User: The target is a metal-binding protein from Rhodoferax sp., or possibly one domain of it. Where does this 80-residue minibinder sit on it?

Target sequence: MRFILLLALWLVVGSLGHTTETQDTPTISLYAPRQCQPCADWAAQLAAAGYMLDWQEKEPAALRKIERWLNVPSGYESLHIARVKGYFLAGPIPMPAIQRLITEKPSARGLVRAEGGTIHLVGHDGRVVATPWP

Starting binder: QNNFLRISGDDISPSTRKVALAVIRAFLERNAGFDNPKVARARALLERLKAIPEEDHAEFRRLTDEILRLMPEIERDAAQ

A model of the two together, with the target as the first chain:
Amino acid sequence: MRFILLLALWLVVGSLGHTTETQDTPTISLYAPRQCQPCADWAAQLAAAGYMLDWQEKEPAALRKIERWLNVPSGYESLHIARVKGYFLAGPIPMPAIQRLITEKPSARGLVRAEGGTIHLVGHDGRVVATPWP
Amino acid sequence: QNNFLRISGDDISPSTRKVALAVIRAFLERNAGFDNPKVARARALLERLKAIPEEDHAEFRRLTDEILRLMPEIERDAAQ
């Protein structure tokens, strides 16, 4: 009797975990200057987390144009810029913050890293939300 | 473009080299337990890729693209 109950629990857990979790891997477009080891290190973390990468090296002037095109707010110009699922990521955004962004899908332009290291949403009006994003 | 990595530009900077190697290593790590001839081939090609001199951008790109073409085939085989 005890062995049958354990087998049933294993089957239920296995079925639930297997059938609902598979989705297409998100693509991250990453724009970085040439010869940027911190940029390449962050890209390696994205690859290890399972993201597909569109890795593009850009001259500094082109990076400024991309920041303007994506409506990154003034004062948050970053060493590298990325896009995922319609959001911008300005600078080195931690993996948990990206995972939450993709899961919760807030109504926002993207994420910025503030002075001091906290991560914040940028609203569609271009304002940085004062409450940190995890 | 492949499903894993797109590289822009005509030359392969040291940073781009690092990103390409990281993408391929991460993929092969995820498939480490899959006994498949294409996984074995991709590992052998990765060792050759590491040995390509930094100045040989054309050969690095060619071999990277060869490995990247194998990766969706490996995923298809793993799903069967």

Model: The site comprises the target's loop around Arg34 to Cys36, a helix running through Ala40 and Ala47, and a strand from Met52 to Glu57. The binder meets it with a short strand, the first helix and neighboring loops. All structures are computed, and every effect on binding comes from a calculated interface score rather than an experiment.

User: The binder's Asp11 forms a salt bridge with target Arg34, and its Val19 rests against target Ala40, Ala43 and Trp55. What does p.Asp11Asn + p.Val19Lys do?

Model: The predicted effect is strongly negative, and no reliable binding arrangement emerges. Asn gives up the charge facing Arg34, while Lys brings a charge into a nonpolar patch. Either could be responsible.

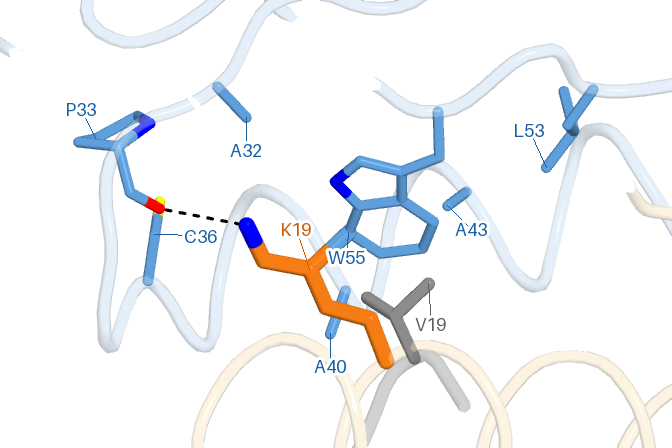
The p.Val19Lys mutation near target Ala40, Ala43 and Trp55, with the old side chain gray, the new one orange and target residues blue. Dashes in these pictures mark polar contacts in a single prediction; the text counts only contacts that most of the models share.

User: Binder Arg6 pairs its backbone with target Leu53 and Trp55 and forms a salt bridge with Asp54. Binder Ser15 hydrogen-bonds to the target's Cys36 backbone. How does p.Arg6His + p.Ser15His fare?

Model: It is far inferior by the score. His6 keeps the backbone pairing but trades the salt bridge for a hydrogen bond. His15 presses against target Gln35, Cys36, Gln37 and Ala40, bonding to Gln37 instead of Cys36. The ring may be too bulky there, though neither mutation is isolated.

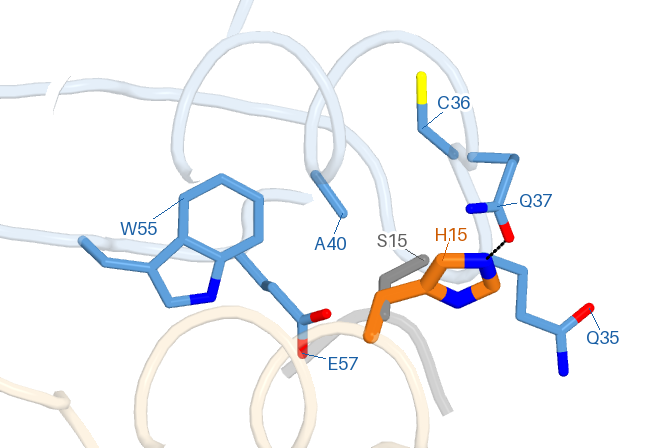
The p.Ser15His mutation beside target Gln35, Cys36, Gln37 and Ala40.

User: What about p.Asn2Pro? Binder Asn2 has no lasting contact with the target.

Model: This variant is predicted to strengthen binding and becomes the parent sequence. Pro2 makes no lasting contact either, so the contacts offer no explanation. Proline might stiffen the loop leading into the binder's strand.

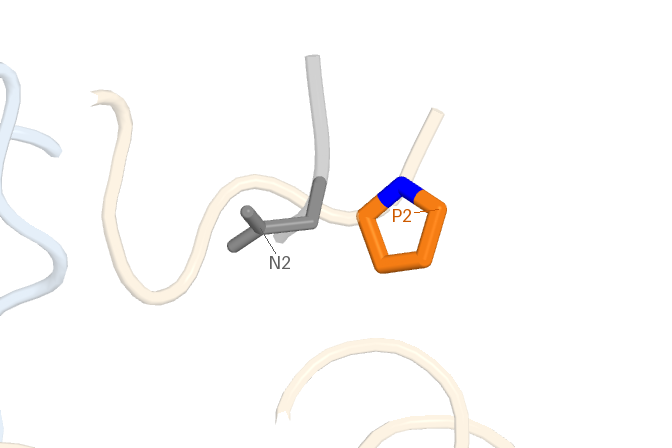
The p.Asn2Pro mutation, with no target residue near enough to draw.

User: In this parent, Ser15 touches target Gln35 and bonds to the Cys36 backbone. What happens with p.Ser15Asp?

Model: Expected affinity is about unchanged, so the parent stays. Asp15 bonds to the backbone of target Gln35 and Cys36 and touches Ala40, but lies near the negative Glu57. Binder Ala26 also loses contact with target Ala47. Gains and costs may cancel.

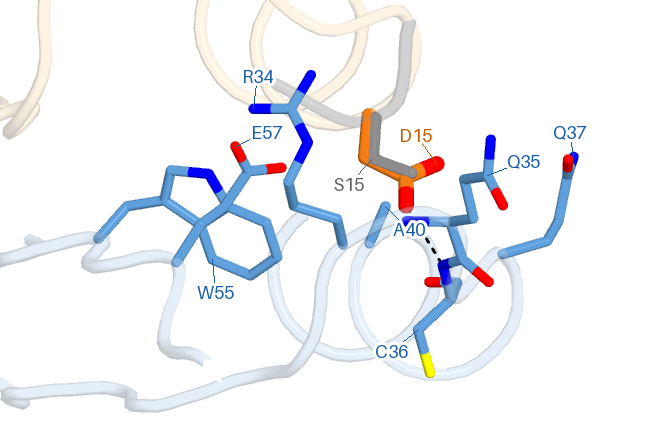
The p.Ser15Asp mutation among target Gln35, Cys36, Ala40 and Glu57.

User: And p.Val19Ala, at the binder residue lying against target Ala40, Ala43 and Trp55?

Model: It is expected to reduce affinity sharply. Of those residues, Ala19 reaches only Trp55. Binder Lys18 gains contact with target Gln37, but the salt bridge from binder Asp11 to target Arg34 disappears. Valine's branches probably fill space between the target's helix and strand that alanine leaves empty.

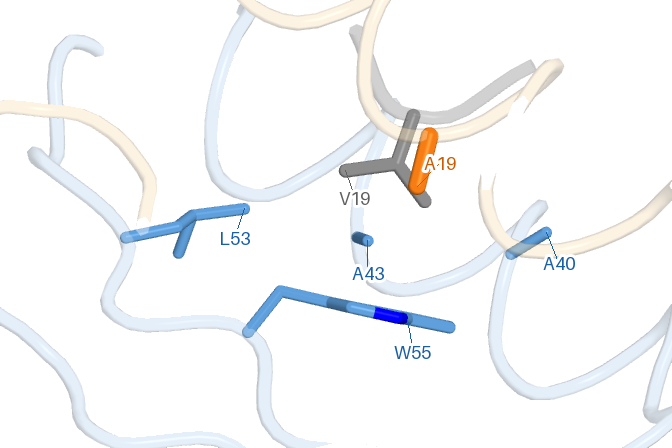
The p.Val19Ala mutation facing target Ala40, Ala43 and Trp55.

User: Binder Ser13 hydrogen-bonds to target Glu57. What follows from p.Ser13Glu?

Model: Binding is predicted to weaken greatly. Glu13 bonds to target Gln35 instead, plausibly repelled by Glu57. The binder's strand also rearranges: Phe4 and Arg6 lose their backbone bonds to target Leu53, while Leu5, Arg6 and Ser8 gain contacts with target Trp55, Gln56 and Glu57, respectively. A small hydroxyl here may help keep the interface aligned.

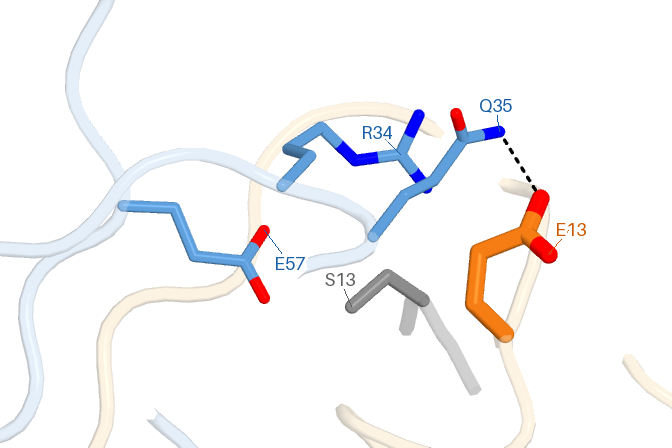
The p.Ser13Glu mutation near target Arg34, Gln35 and Glu57.

User: Consider p.Arg6Lys + p.Phe27His. Binder Arg6 has its backbone pairing and its salt bridge to target Asp54, while Phe27 has no persistent target contact.

Model: The predicted effect is positive, and this becomes the parent sequence, with Pro2 retained. Lys6 still pairs with target Leu53 and Trp55 and lies against Asp54, but without the salt bridge. His27 has no persistent contact. The bridge thus seems dispensable, but the contacts do not explain the gain, and neither mutation can take sole credit.

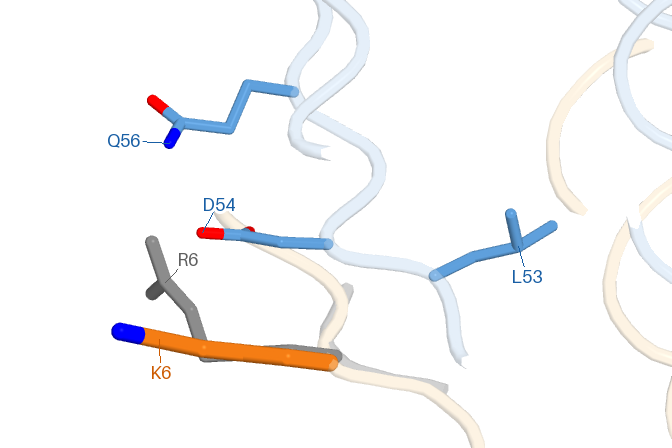
The p.Arg6Lys mutation alongside target Leu53, Asp54 and Gln56.

User: Neither Ala44 nor Glu75 of the binder stays in contact with the target. Does p.Ala44Glu + p.Glu75Ala matter?

Model: The predicted effect is neutral, and neither mutation is kept. The new residues, in the binder's second and third helices, also stay clear of the target, which probably explains the tolerance.

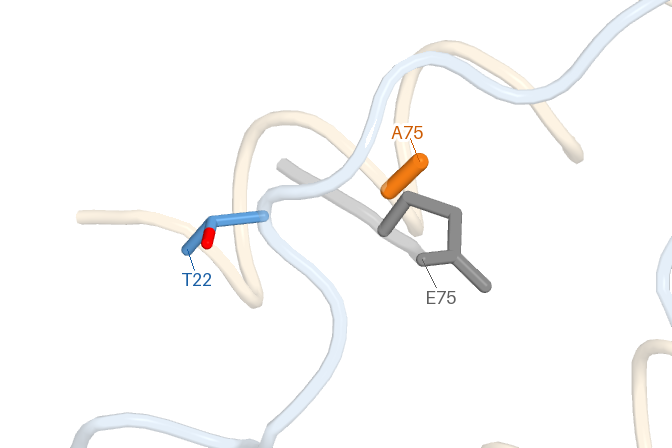
The p.Glu75Ala mutation, with target Thr22 nearby.

User: How does p.Ser15Asp do in the present parent, where Ser15 bonds to the target's Cys36 backbone?

Model: It is level with the parent by the score and is not adopted. Asp15 again bonds to the target's Gln35 and Cys36 backbone and touches Ala40, while binder Ser13 loses a contact with target Arg34. Repulsion from target Glu57 may offset the added bonding.

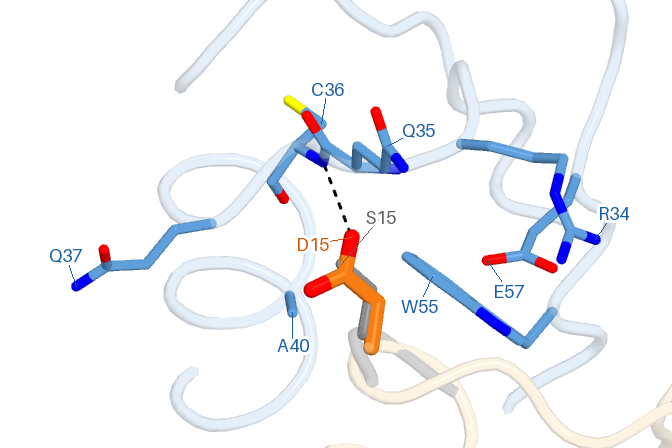
The p.Ser15Asp mutation near target Arg34, Gln35, Cys36 and Glu57.

User: Binder Ser13 touches target Arg34 and bonds to Glu57. Binder Thr16 bonds to target Trp55 and Glu57 and rests on the Trp55 side chain. What about p.Ser13Arg + p.Thr16Lys?

Model: A large drop in affinity is expected, and the complex has no dependable predicted arrangement. Positive charges might seem suited to Glu57, but these long side chains probably cannot reproduce the close hydrogen bonds of short hydroxyl groups. Their separate effects are unknown.

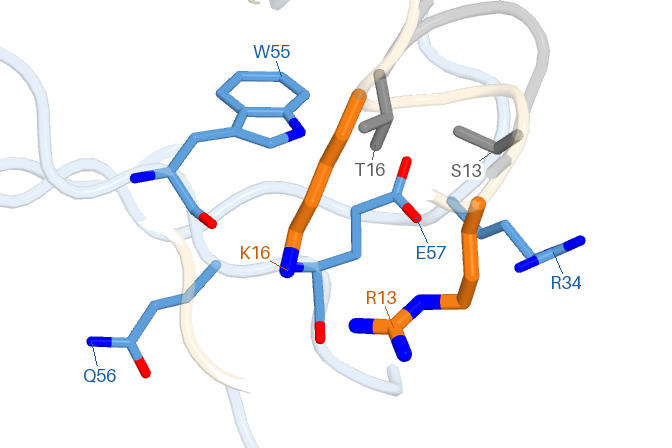
The p.Ser13Arg + p.Thr16Lys variant overlaid on the parent's pose, near target Arg34, Trp55 and Glu57.

User: What does p.Ser15Asp + p.Pro72Ala give? Binder Ser15 bonds to target Cys36, and Pro72 has no regular target contact.

Model: Predicted binding hardly moves, so the parent stands. Asp15 makes the same contacts as before, and Ala72 makes none that last. Binder Phe4 loses its contact with target Met52, and binder Ser13 its contact with target Arg34, suggesting that both are secondary.

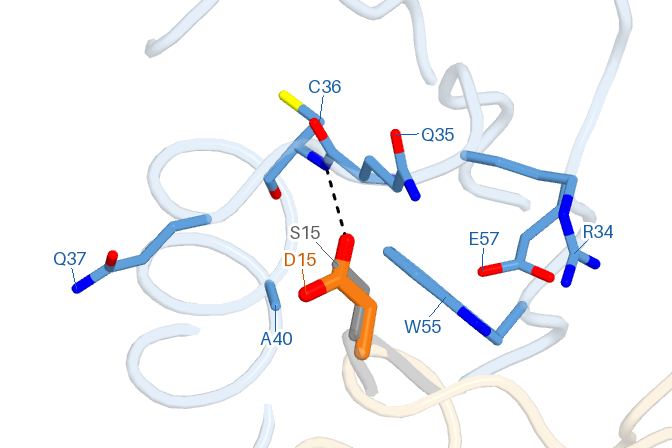
The p.Ser15Asp mutation beside target Gln35, Cys36, Ala40 and Glu57.

User: And p.Ser15Asp + p.Ala44Glu, changing that same partner of target Cys36 along with the binder's noncontacting Ala44?

Model: The score puts it on a par with the parent, which remains. Asp15 repeats its backbone bonds near target Glu57, binder Ser13 again leaves target Arg34, and Glu44 stays off the interface. The same trade-off probably applies.

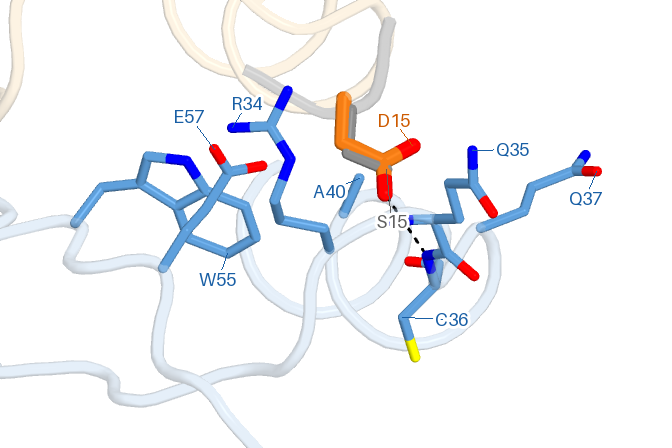
The p.Ser15Asp mutation with target Arg34, Gln35, Cys36 and Glu57.

User: What about p.Glu75Ala alone, at a binder position without a stable target contact?

Model: No appreciable change in affinity is expected, and it is not retained. Ala75 forms no stable contact either, so this charge appears unimportant to the interface.

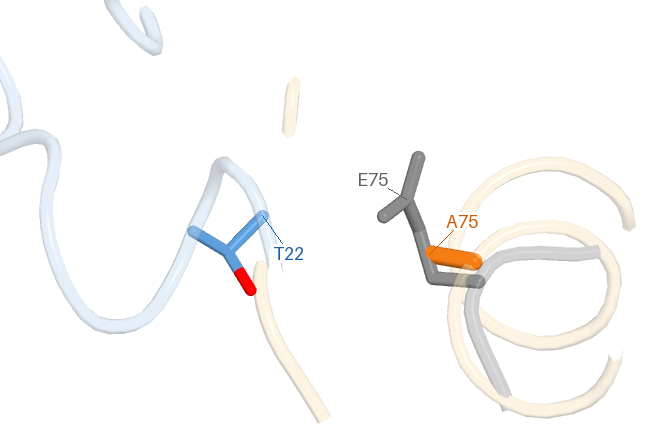
The p.Glu75Ala mutation in the vicinity of target Thr22.

User: Leu5, in the binder's strand, sits against target Leu53. How does p.Leu5Tyr compare?

Model: By the score, it is greatly inferior. Tyr5 still touches Leu53, but binder Val23 loses target Ala47, and binder Ser13 loses its contact with target Arg34. The larger ring may wedge the binder's helix away from the target.

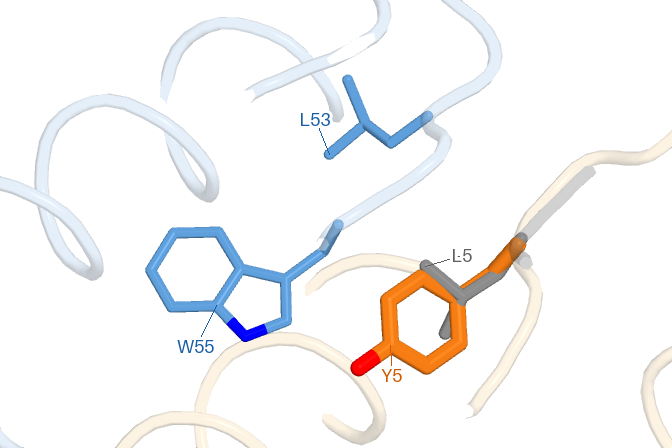
The p.Leu5Tyr mutation next to target Leu53 and Trp55.

User: Glu29 is in the binder's first helix, with no sustained target contact. What does p.Glu29Ala do?

Model: The predicted effect is negligible, and the parent is kept. Ala29 does not engage the target either, so this position probably lies outside the binding face.

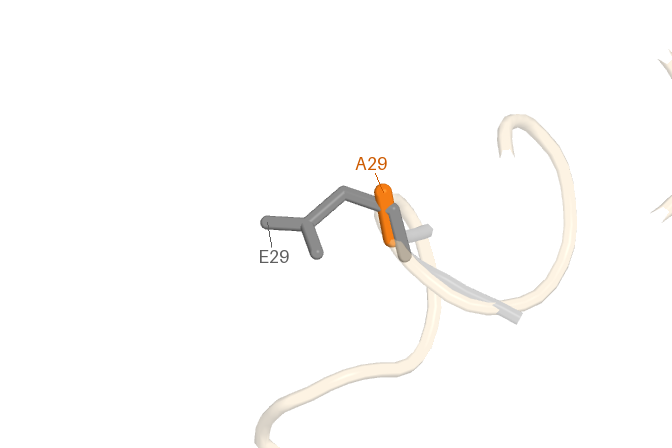
The p.Glu29Ala mutation, with no target residue within drawing range.

User: Binder Phe4 lies on target Met52 and pairs its backbone with Leu53, while binder Ile7 only grazes target Trp55. What comes of p.Phe4Asp + p.Ile7Val?

Model: It is predicted to weaken binding severely. The binder shifts, Asp4 forms a salt bridge with target Arg2, and Val7 has no lasting contact. Binder Leu5 and Lys6 lose their hold on target Leu53, and Lys6 also leaves Asp54. Replacing a nonpolar ring with a charge may unseat the strand, though Val7 could contribute.

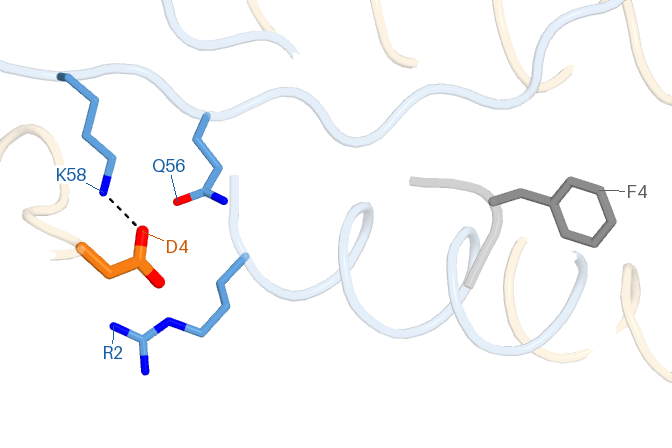
The p.Phe4Asp mutation, with the parent overlaid on the new pose, near target Arg2, Gln56 and Lys58.

User: Binder Asp11 has its salt bridge to target Arg34. Binder Lys18 touches target Ala40 and forms a salt bridge with Asp41. What about p.Asp11Glu + p.Lys18Leu?

Model: This variant is expected to reduce affinity. Glu11 preserves the bridge to Arg34, whereas Leu18 merely brushes target Gln37 and Ala40. Losing the charge pair with Asp41 is the likelier cause, but the mutations are not separated.

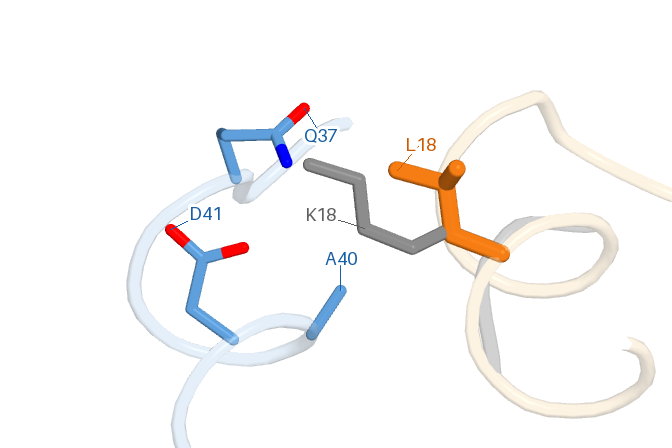
The p.Lys18Leu mutation opposite target Gln37, Ala40 and Asp41.

User: Binder Lys6 pairs with target Leu53 and Trp55 and touches Asp54, while binder Ala79 has no consistent target contact. How does p.Lys6Ala + p.Ala79Ser fare?

Model: Predicted binding is about the same, and the parent stays. Ala6 keeps the backbone pairing and the Asp54 contact, and Ser79 stays clear. The contacts of binder Phe4 with target Met52 and binder Ser13 with target Arg34 lapse. Position 6 seems to work mainly through its backbone.

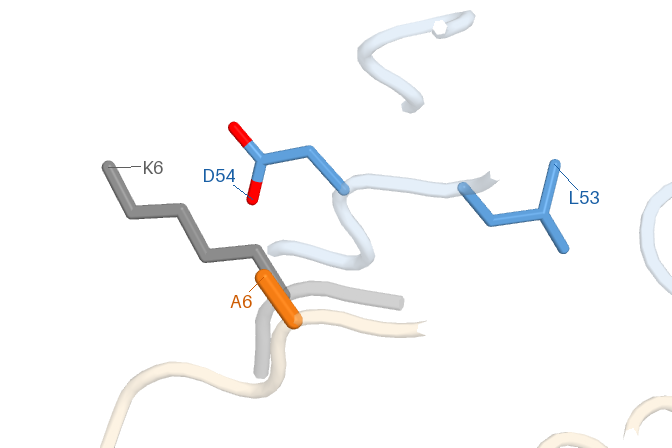
The p.Lys6Ala mutation beside target Leu53 and Asp54.

User: Which design is best overall, and what does this target want from a binder?

Model: The best carries p.Asn2Pro + p.Arg6Lys + p.Phe27His. It is superior to the start by the score, and its interface is predicted with confidence.

Final binder: QPNFLKISGDDISPSTRKVALAVIRAHLERNAGFDNPKVARARALLERLKAIPEEDHAEFRRLTDEILRLMPEIERDAAQ

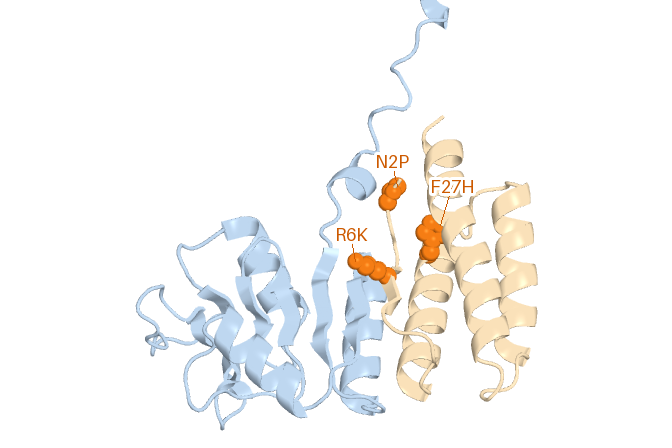
The final complex, with the target pale blue, the binder pale orange and the side chains that differ from the start as orange spheres.

The predictions favor a binder strand that pairs with target Leu53 and Trp55 through positions 4 and 6. Position 6 tolerates Lys or Ala, while nonpolar Phe4 and Leu5 are best kept. Along the binder's helix, they favor compact nonpolar residues: Val19 against target Ala40, Ala43 and Trp55, with Ala22, Val23 and Ala26 covering target Ala44 and Ala47.

They also favor short hydroxyl side chains at binder positions 13 and 16 for target Glu57, and Ser or Asp at 15 for the target's Cys36 backbone. On evidence from paired mutations, an acid at 11 suits target Arg34 and a lysine at 18 suits target Asp41.

The predictions argue against Ala at 19, Tyr at 5 and Glu at 13. Asp at 4, His at 15, Arg at 13 and Lys at 16 or 19 are also suspect, though each appears only alongside another mutation.